# Editing a nanobody against a bacterial YchJ-like protein

The target is a bacterial YchJ-like middle NTF2-like domain-containing protein.

Target sequence: MRTASTAERLMRSRFSAFAVHDAAYLLRSWHPSTRPEEIDFDPRLRWTRLEILGTTDGTPFHTEGTVEFRAHYTVRGEEGSQHENSRFARVDGAWVYVDAME

Starting nanobody (numbered sequentially, not by an antibody scheme): QVQLVESGGGLVQAGGSLRLSCAASRRSISNYDMAWFRQAPGKEREFVAKINWRGSSTTYGDSVKGRFTISRDKGKNTVYLQMDSLKPEDTAVYYCAAVPYGLRDNKEHLFVYWGQGTQVTVSS

The predicted pose of the binder on its target:
Amino acid sequence: MRTASTAERLMRSRFSAFAVHDAAYLLRSWHPSTRPEEIDFDPRLRWTRLEILGTTDGTPFHTEGTVEFRAHYTVRGEEGSQHENSRFARVDGAWVYVDAME
Amino acid sequence: QVQLVESGGGLVQAGGSLRLSCAASRRSISNYDMAWFRQAPGKEREFVAKINWRGSSTTYGDSVKGRFTISRDKGKNTVYLQMDSLKPEDTAVYYCAAVPYGLRDNKEHLFVYWGQGTQVTVSS
Repeated sequence: MRTASTAERLMRSRFSAFAVHDAAYLLRSWHPSTRPEEIDFDPRLRWTRLEILGTTDGTPFHTEGTVEFRAHYTVRGEEGSQHENSRFARVDGAWVYVDAME
Repeated sequence: QVQLVESGGGLVQAGGSLRLSCAASRRSISNYDMAWFRQAPGKEREFVAKINWRGSSTTYGDSVKGRFTISRDKGKNTVYLQMDSLKPEDTAVYYCAAVPYGLRDNKEHLFVYWGQGTQVTVSS
């Protein structure tokens, strides 16, 4: 399996995984120290759009990085969004999600 | 499905304290953000407090900040609401609610599982 070359690419792939309910991908792309045992999805929630607001580090030459984003969703037709600045790190050479900074 | 049951409600005098518990069963709540809501007679259900699935972040409604504390015990599959300096306006039915982690909005319709509620009555 190819791994993301940057933290931003990993964030984009994880957003897609949330949208299609790919729990296995989310778990294996999650830092072991912060990873949940399982992932549940709300079937009423639809992730609709990811807006990247900024990044720090997270390039192919870094081992840590952050991705600030706004993720858009609907629940029963009502629109919403949430802002997050997320930390990413390499584990055995692969970018993984660590946690939210806030 | 997660089943939530609140306990610890009752009658208390103003200035007093109560601790509410929300016991979860059928599934672990370890990957859920947990919240308390309340509904006073004649009013809409109001957000009280939320704790994220890791227990690392908490959010409070403006009317309870500084007086209420939400916490969770991962080993007991339970969430608590410590209520101090109680006022008559805190009188309400208190509900425990759960949502899969990832959402930070505290609106009622985002929560997936709800308990039956426990009555808290604060006398003057």

All structures and binding outcomes here come from computed models of the complex, not from measurement.

## Candidate 1: D105S

With D105S, the complex is predicted to form far less readily. In the starting design, Asp105 of the binder's CDR3 only grazes target Tyr73, yet with serine there the binder has no reliable placement on the target. So faint a contact does not explain the loss, though the carboxylate may help hold the loop in shape. The starting design remains the baseline.

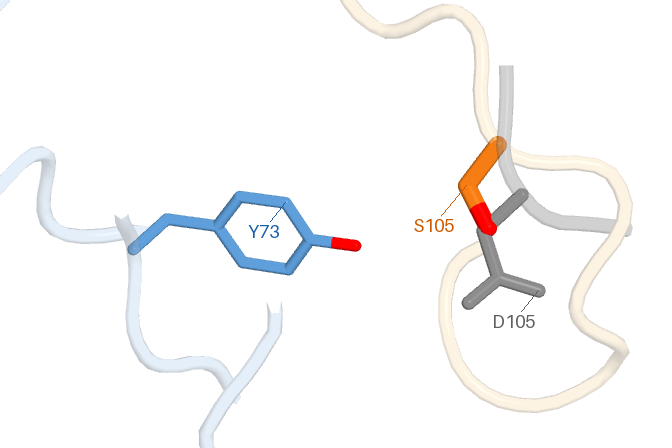
D105S near target Tyr73, with the old side chain in gray, the new one in orange and the target residue in blue. In every panel, a dashed line is a polar contact in that particular model; the text goes by what most predictions agree on, which may be fewer bonds.

## Candidate 2: V112L

Introduced into this binder, V112L is a predicted improvement for binding. Val112 in CDR3 rests against target Asp42. Leucine keeps that contact and also reaches Arg44 in the same target loop. Its extra carbon probably lets it cover the nonpolar stretches of these charged side chains. V112L is carried forward into the baseline.

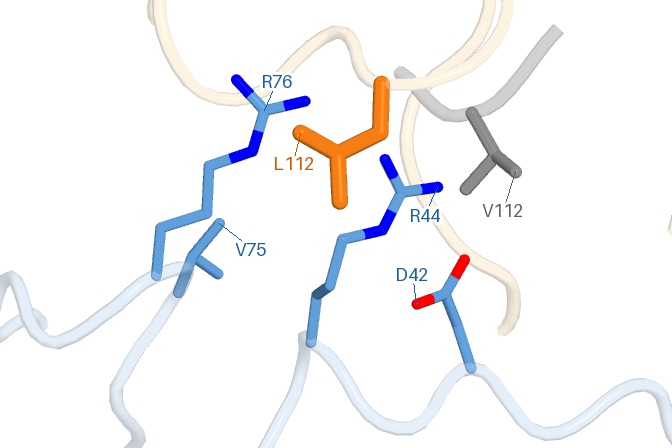
V112L with target Asp42, Arg44, Val75 and Arg76.

## Candidate 3: W53F

Once W53F is in place, the binder is expected to hold the target about as before. Trp53 in CDR2 has no consistent target contact in the baseline, whereas phenylalanine lies against target Trp30 and Pro36. Elsewhere, binder Asn31 picks up target Ile39, and binder His109 loses its hydrogen bond to target Glu78. The gains and the loss may offset each other, and the edit is not kept.

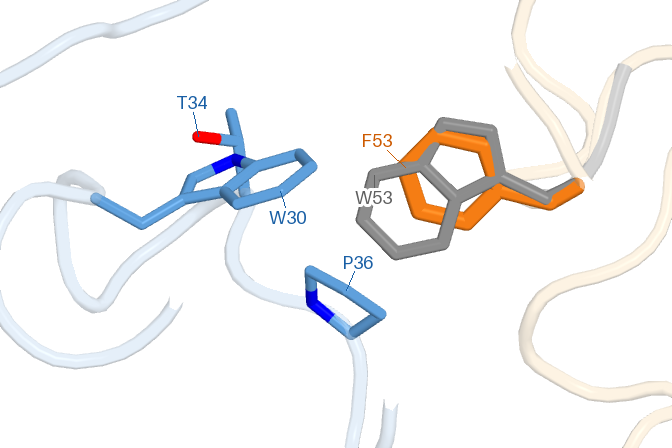
W53F with target Trp30, Thr34 and Pro36, the old binder superimposed on the new pose.

## Candidate 4: Y113R

Against the baseline, Y113R sharply lowers predicted affinity. Tyr113, at the end of CDR3, has no stable partner on the target in this baseline, and the arginine variant finds no dependable binding position. The contacts leave this unexplained. The aromatic ring may support the base of the loop in a way that a flexible, charged side chain cannot. The binder keeps Tyr113.

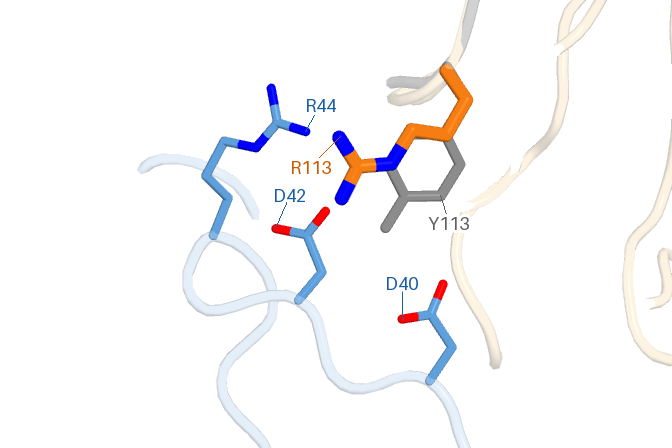
Y113R superimposed on the earlier design's pose, with target Asp40, Asp42 and Arg44.

## Candidate 5: V99R

For V99R, the prediction is improved binding relative to the baseline. Neither valine nor arginine at this CDR3 position touches the target consistently, so the effect appears indirect. Binder Trp53 now meets target Trp30, binder Pro100 meets target Phe41, and binder Tyr101 meets target Trp47, while binder Leu103 leaves target Leu45.

Arginine may settle CDR3 against these aromatic residues, or its charge may complement the acidic target loop from a distance. V99R joins V112L in the baseline.

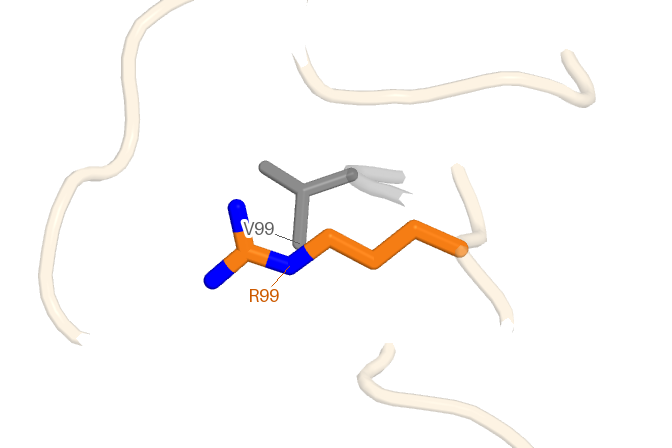
V99R, with no target residue near enough to be drawn.

## Candidate 6: R99V/L112D

The R99V/L112D candidate is predicted to bind far more weakly than the baseline. Before these CDR3 edits, binder Arg99 has no regular target contact and binder Leu112 covers target Asp42 and Arg44. Afterward, the binder cannot be placed with confidence.

R99V alone would simply restore candidate 2, which does have a defined pose, so the loss of placement points to L112D. Aspartate removes a nonpolar surface and would put a negative charge beside target Asp42, where repulsion is likely. Neither edit is kept.

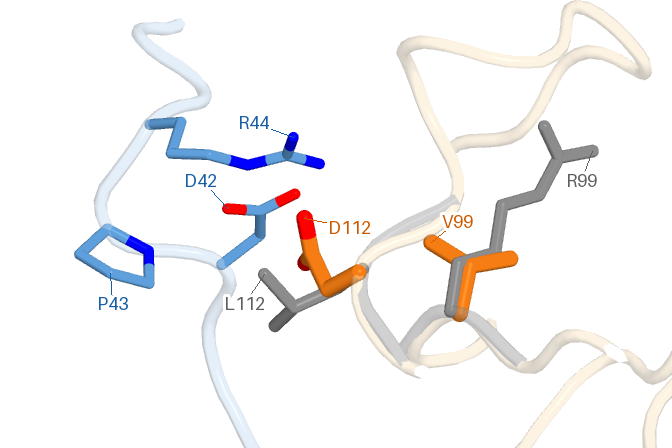
R99V/L112D overlaid on the earlier design's pose, with target Asp42, Pro43 and Arg44.

## Candidate 7: P100Y/Y101H

With P100Y/Y101H, the modelled complex forms far less readily. Pro100 in CDR3 lies along target Asp40, Phe41 and Asp42, whereas tyrosine there meets target Ile39 and Asp40. Binder Tyr101 sits among target Phe18, Phe41, Asp42, Leu45 and Trp47, but histidine touches only target Trp30. Binder Leu103 also loses target Gln82.

The pair gives up both a rigid proline and a fit into a largely hydrophobic patch, and this candidate alone cannot show which matters more. The baseline stands.

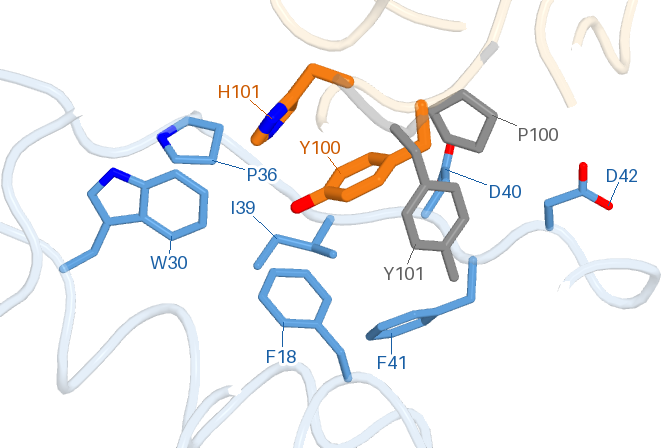
P100Y/Y101H with target Phe18, Trp30, Pro36, Ile39, Asp40, Phe41 and Asp42.

## Candidate 8: L103V

Introduced into the baseline, L103V is a neutral change for predicted binding. Leu103 in CDR3 contacts target Trp47, Tyr73 and Gln82. Valine keeps the aromatic partners and trades target Gln82 for Leu45. Binder Tyr101 exchanges target Trp47 for Trp30, binder Asn31 touches target Glu38, and binder Arg104 gains a salt bridge to target Glu84.

Either branched nonpolar side chain seems to suit this surface. The edit is not carried forward.

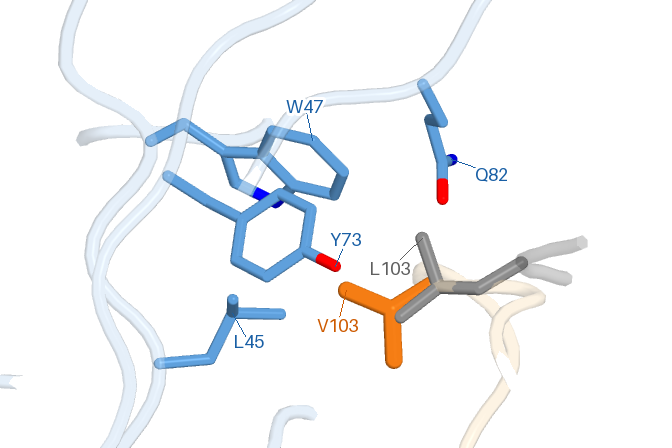
L103V with target Leu45, Trp47, Tyr73 and Gln82.

## Candidate 9: Y32L/P100L

Once Y32L/P100L is in place, the binder is expected to hold the target far more loosely. Tyr32 in CDR1 lies against target Asp40 and hydrogen-bonds to it, while leucine, lacking the hydroxyl, makes no lasting contact. In CDR3, Leu100 touches the same target residues as proline did. Binder Trp53 loses target Trp30 and binder Tyr101 loses target Trp47, although binder Asn31 gains a hydrogen bond to the backbone of target Glu38.

The missing tyrosine bond and a less constrained CDR3 backbone are both plausible causes, and they are not separated here. Both edits are dropped.

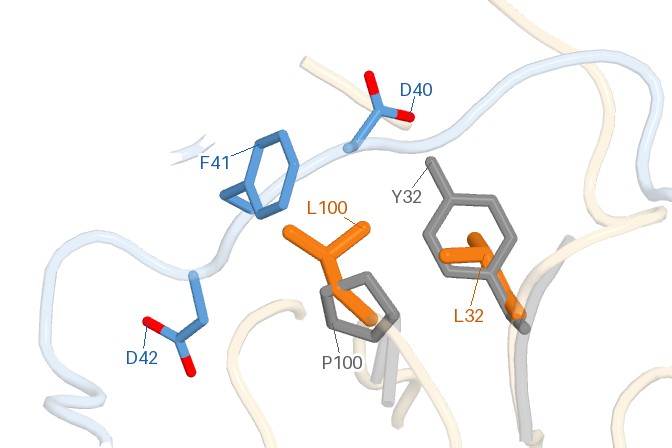
Y32L/P100L with target Asp40, Phe41 and Asp42.

## Candidate 10: L112F

Against the baseline, L112F lowers predicted affinity. Phenylalanine keeps leucine's contacts with target Asp42 and Arg44 and adds target Leu45, Val75 and Arg76. However, the binder shifts, and its Pro100 comes away from target Asp40, Phe41 and Asp42. In the new position, binder Asn31 meets target Glu38, and binder Tyr101 touches target Trp30 and hydrogen-bonds to target Tyr97.

The ring appears too bulky to fit without displacing the binder, so more contact at the edited residue comes at a cost elsewhere. The binder keeps Leu112.

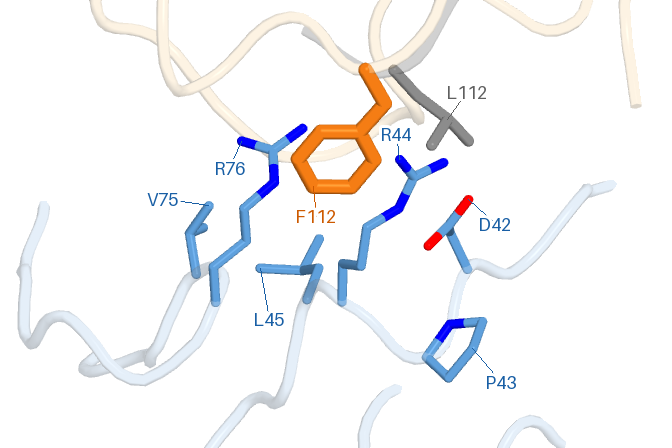
L112F with target Asp42, Pro43, Arg44, Leu45, Val75 and Arg76.

## Candidate 11: Y101H

For Y101H, the prediction is essentially unchanged binding relative to the baseline. As in candidate 7, histidine leaves the patch around target Phe18, Phe41 and Trp47 and rests on target Trp30. Binder Trp53 loses that same tryptophan, and binder Leu103 trades target Gln82 for Leu45. Binder Asn31 now lies against target Glu38 and hydrogen-bonds to its backbone.

The tyrosine's broad contacts therefore seem replaceable, which suggests that the large loss in candidate 7 comes from P100Y, alone or in combination with histidine. The baseline retains Tyr101.

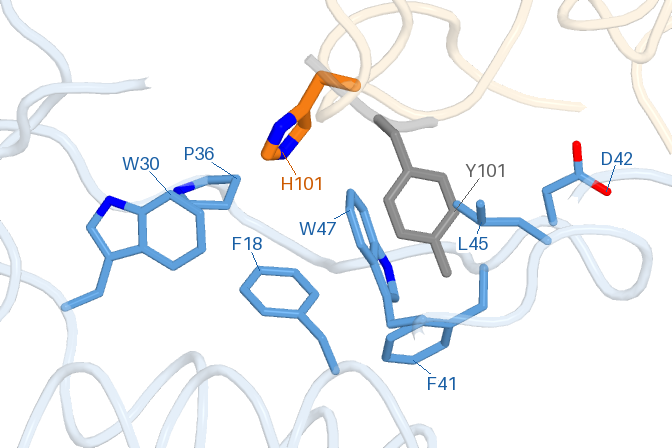
Y101H with target Phe18, Trp30, Pro36, Phe41, Asp42, Leu45 and Trp47.

## Candidate 12: R27N

The R27N candidate is predicted to bind about as strongly as the baseline. Arg27 in CDR1 forms a salt bridge with target Glu38, while the shorter, neutral asparagine has no consistent partner. Binder Asn31 gains a hydrogen bond to the backbone of that glutamate. Binder Tyr101 swaps target Trp47 for Trp30 and hydrogen-bonds to target Tyr97, while binder Trp53 and Leu103 lose target Trp30 and Gln82, respectively.

The salt bridge may contribute little, as is common where water competes for the charges, or the new contacts may compensate. The edit is not kept.

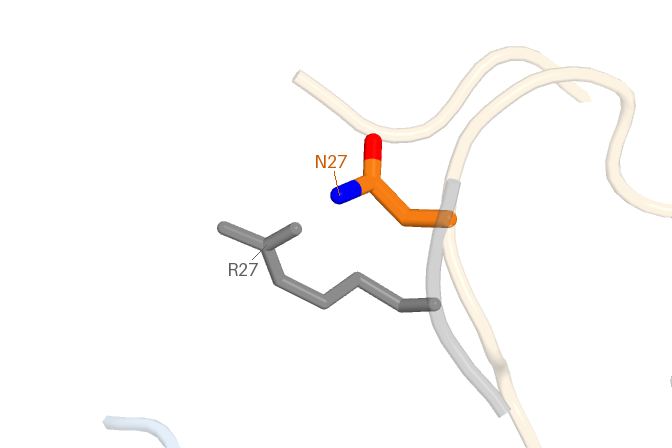
R27N, with the old binder superimposed on the new pose and no target residue close enough to show.

## Candidate 13: W53I/H109L

With W53I/H109L, the complex is predicted to form more readily. In CDR2, isoleucine gives up the contacts that Trp53 makes with target Trp30 and Pro36. In CDR3, Leu109 loses histidine's hydrogen bond to target Glu78 but keeps the backbone hydrogen bond to target Arg44. It still lies against target Val75 and Glu78, and now Arg76 as well. Target Tyr73 passes from binder Leu103 to binder Leu110.

Better nonpolar packing around target Val75 is a reasonable explanation, but neither edit is tested alone. Both enter the baseline alongside V99R and V112L.

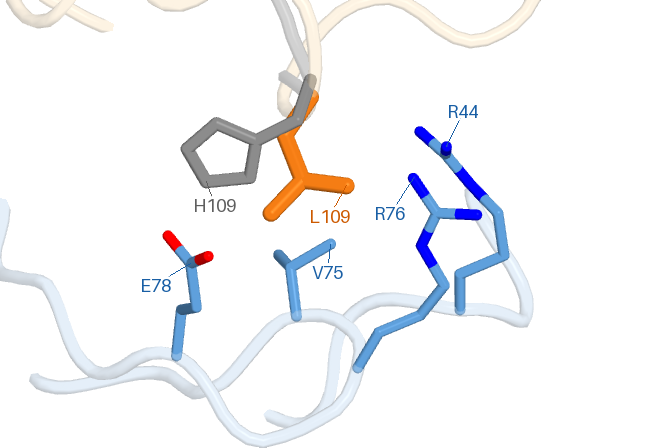
H109L with target Arg44, Val75, Arg76 and Glu78.

## Candidate 14: L109H/L112D

Introduced into this binder, L109H/L112D is a large setback for predicted binding. The edits replace the CDR3 leucines that cover target Val75, Arg76 and Glu78 at one site and target Asp42 and Arg44 at the other, and no trustworthy pose emerges.

Earlier baselines dock with histidine at binder position 109, whereas candidate 6, which also carries Asp112, likewise loses its pose. A negative charge next to target Asp42 is again the likelier cause. The baseline is unchanged.

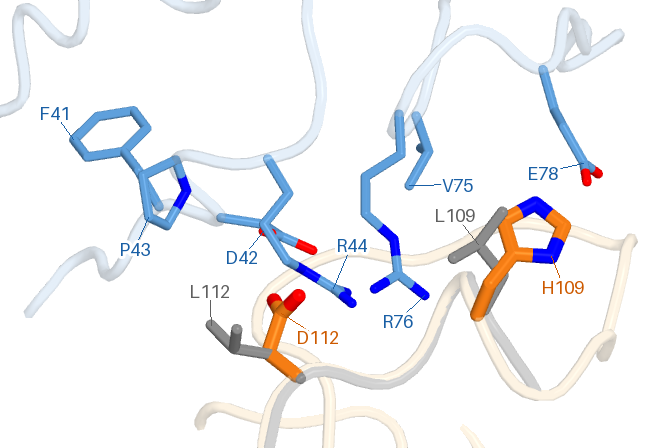
L109H/L112D overlaid on the earlier design's pose, with target Phe41 through Arg44, Val75, Arg76 and Glu78.

## Candidate 15: P100I

Once P100I is in place, the binder is expected to hold the target far more loosely. Isoleucine still touches target Asp40, Phe41 and Asp42, but the neighboring binder Tyr101 loses target Phe41 and Asp42, including a hydrogen bond to the latter's backbone. That tyrosine instead meets target Trp30 and hydrogen-bonds to target Tyr97, and binder Asn31 gains target Glu38.

Since candidate 11 tolerates losing similar tyrosine packing, that loss is probably not the whole cause. Proline's ring restricts the backbone and may fix a CDR3 shape that isoleucine, leucine and tyrosine cannot hold. The binder keeps Pro100.

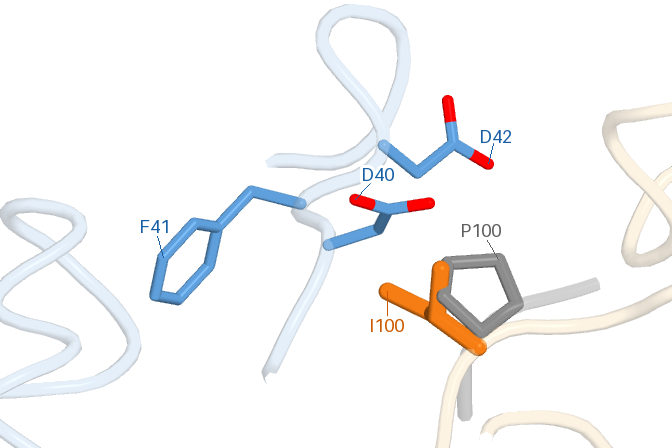
P100I with target Asp40, Phe41 and Asp42.

## Candidate 16: L110A

Against the baseline, L110A greatly lowers predicted affinity. Leu110 in CDR3 sits on target Tyr73 and Val75, while alanine only brushes the tyrosine. The binder moves, and its Pro100 separates from target Asp40, Phe41 and Asp42. Binder Asn31, Tyr101 and Leu103 pick up target Glu38, Trp30 and Leu45, respectively, without making up the difference.

Leucine probably acts as a hydrophobic anchor here, filling a space that a methyl group cannot. The edit is dropped.

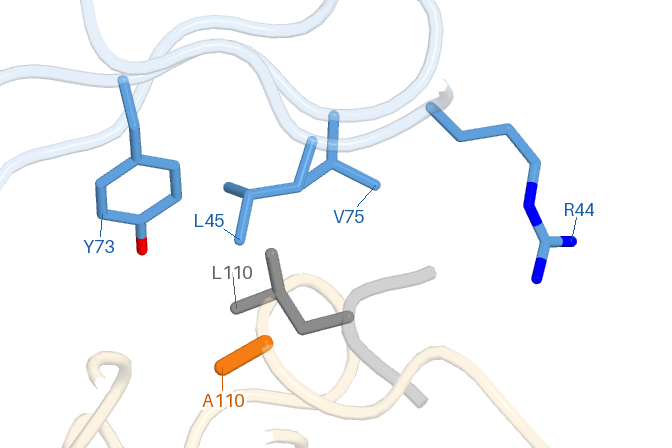
L110A with target Arg44, Leu45, Tyr73 and Val75.

## The resulting design

The best design overall is candidate 13, which carries W53I/V99R/H109L/V112L. It is predicted to bind far better than the starting nanobody, and its interface is modelled with confidence.

Final sequence: QVQLVESGGGLVQAGGSLRLSCAASRRSISNYDMAWFRQAPGKEREFVAKINIRGSSTTYGDSVKGRFTISRDKGKNTVYLQMDSLKPEDTAVYYCAARPYGLRDNKELLFLYWGQGTQVTVSS

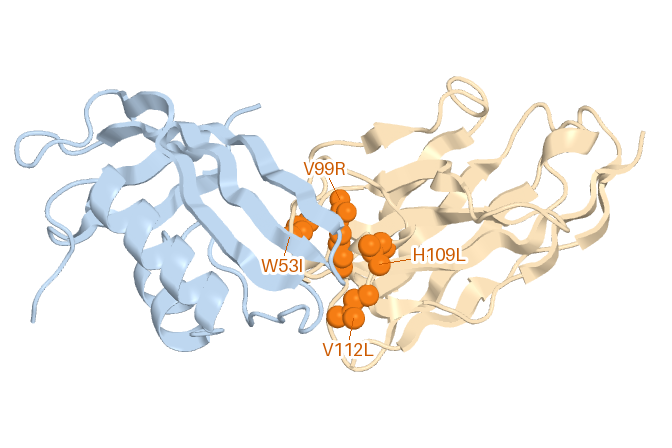
The whole final complex, with the target in pale blue, the binder in pale orange and the side chains that differ from the start as orange spheres.

## What this target wants from a binder

The predictions favor an interface carried by CDR3, with medium-sized nonpolar side chains at binder positions 109, 110 and 112. Leucines there cover target Asp42, Arg44, Tyr73, Val75, Arg76 and Glu78, although the gain with binder Leu109 is seen only together with Ile53. The models also favor proline at binder position 100, against target Asp40 through Asp42, and arginine at 99, apparently for indirect support.

Hydrogen bonds complete the final model. Binder Tyr32 and Tyr113 bond to target Asp40, the binder backbone at Gly102 and Arg104 bonds to target Gln82, and the binder backbone at Leu109 and Phe111 bonds to target Arg44. Binder positions 27, 53, 101 and 103 are more forgiving, with R27N, W53F, Y101H and L103V each changing predicted binding little.

In the binder, the predictions argue against an acidic or bulky aromatic residue at 112, a very small one at 110, and replacing Pro100. They also disfavor D105S and Y113R, which shows that a CDR3 residue with little visible target contact in a given model is not necessarily free to change.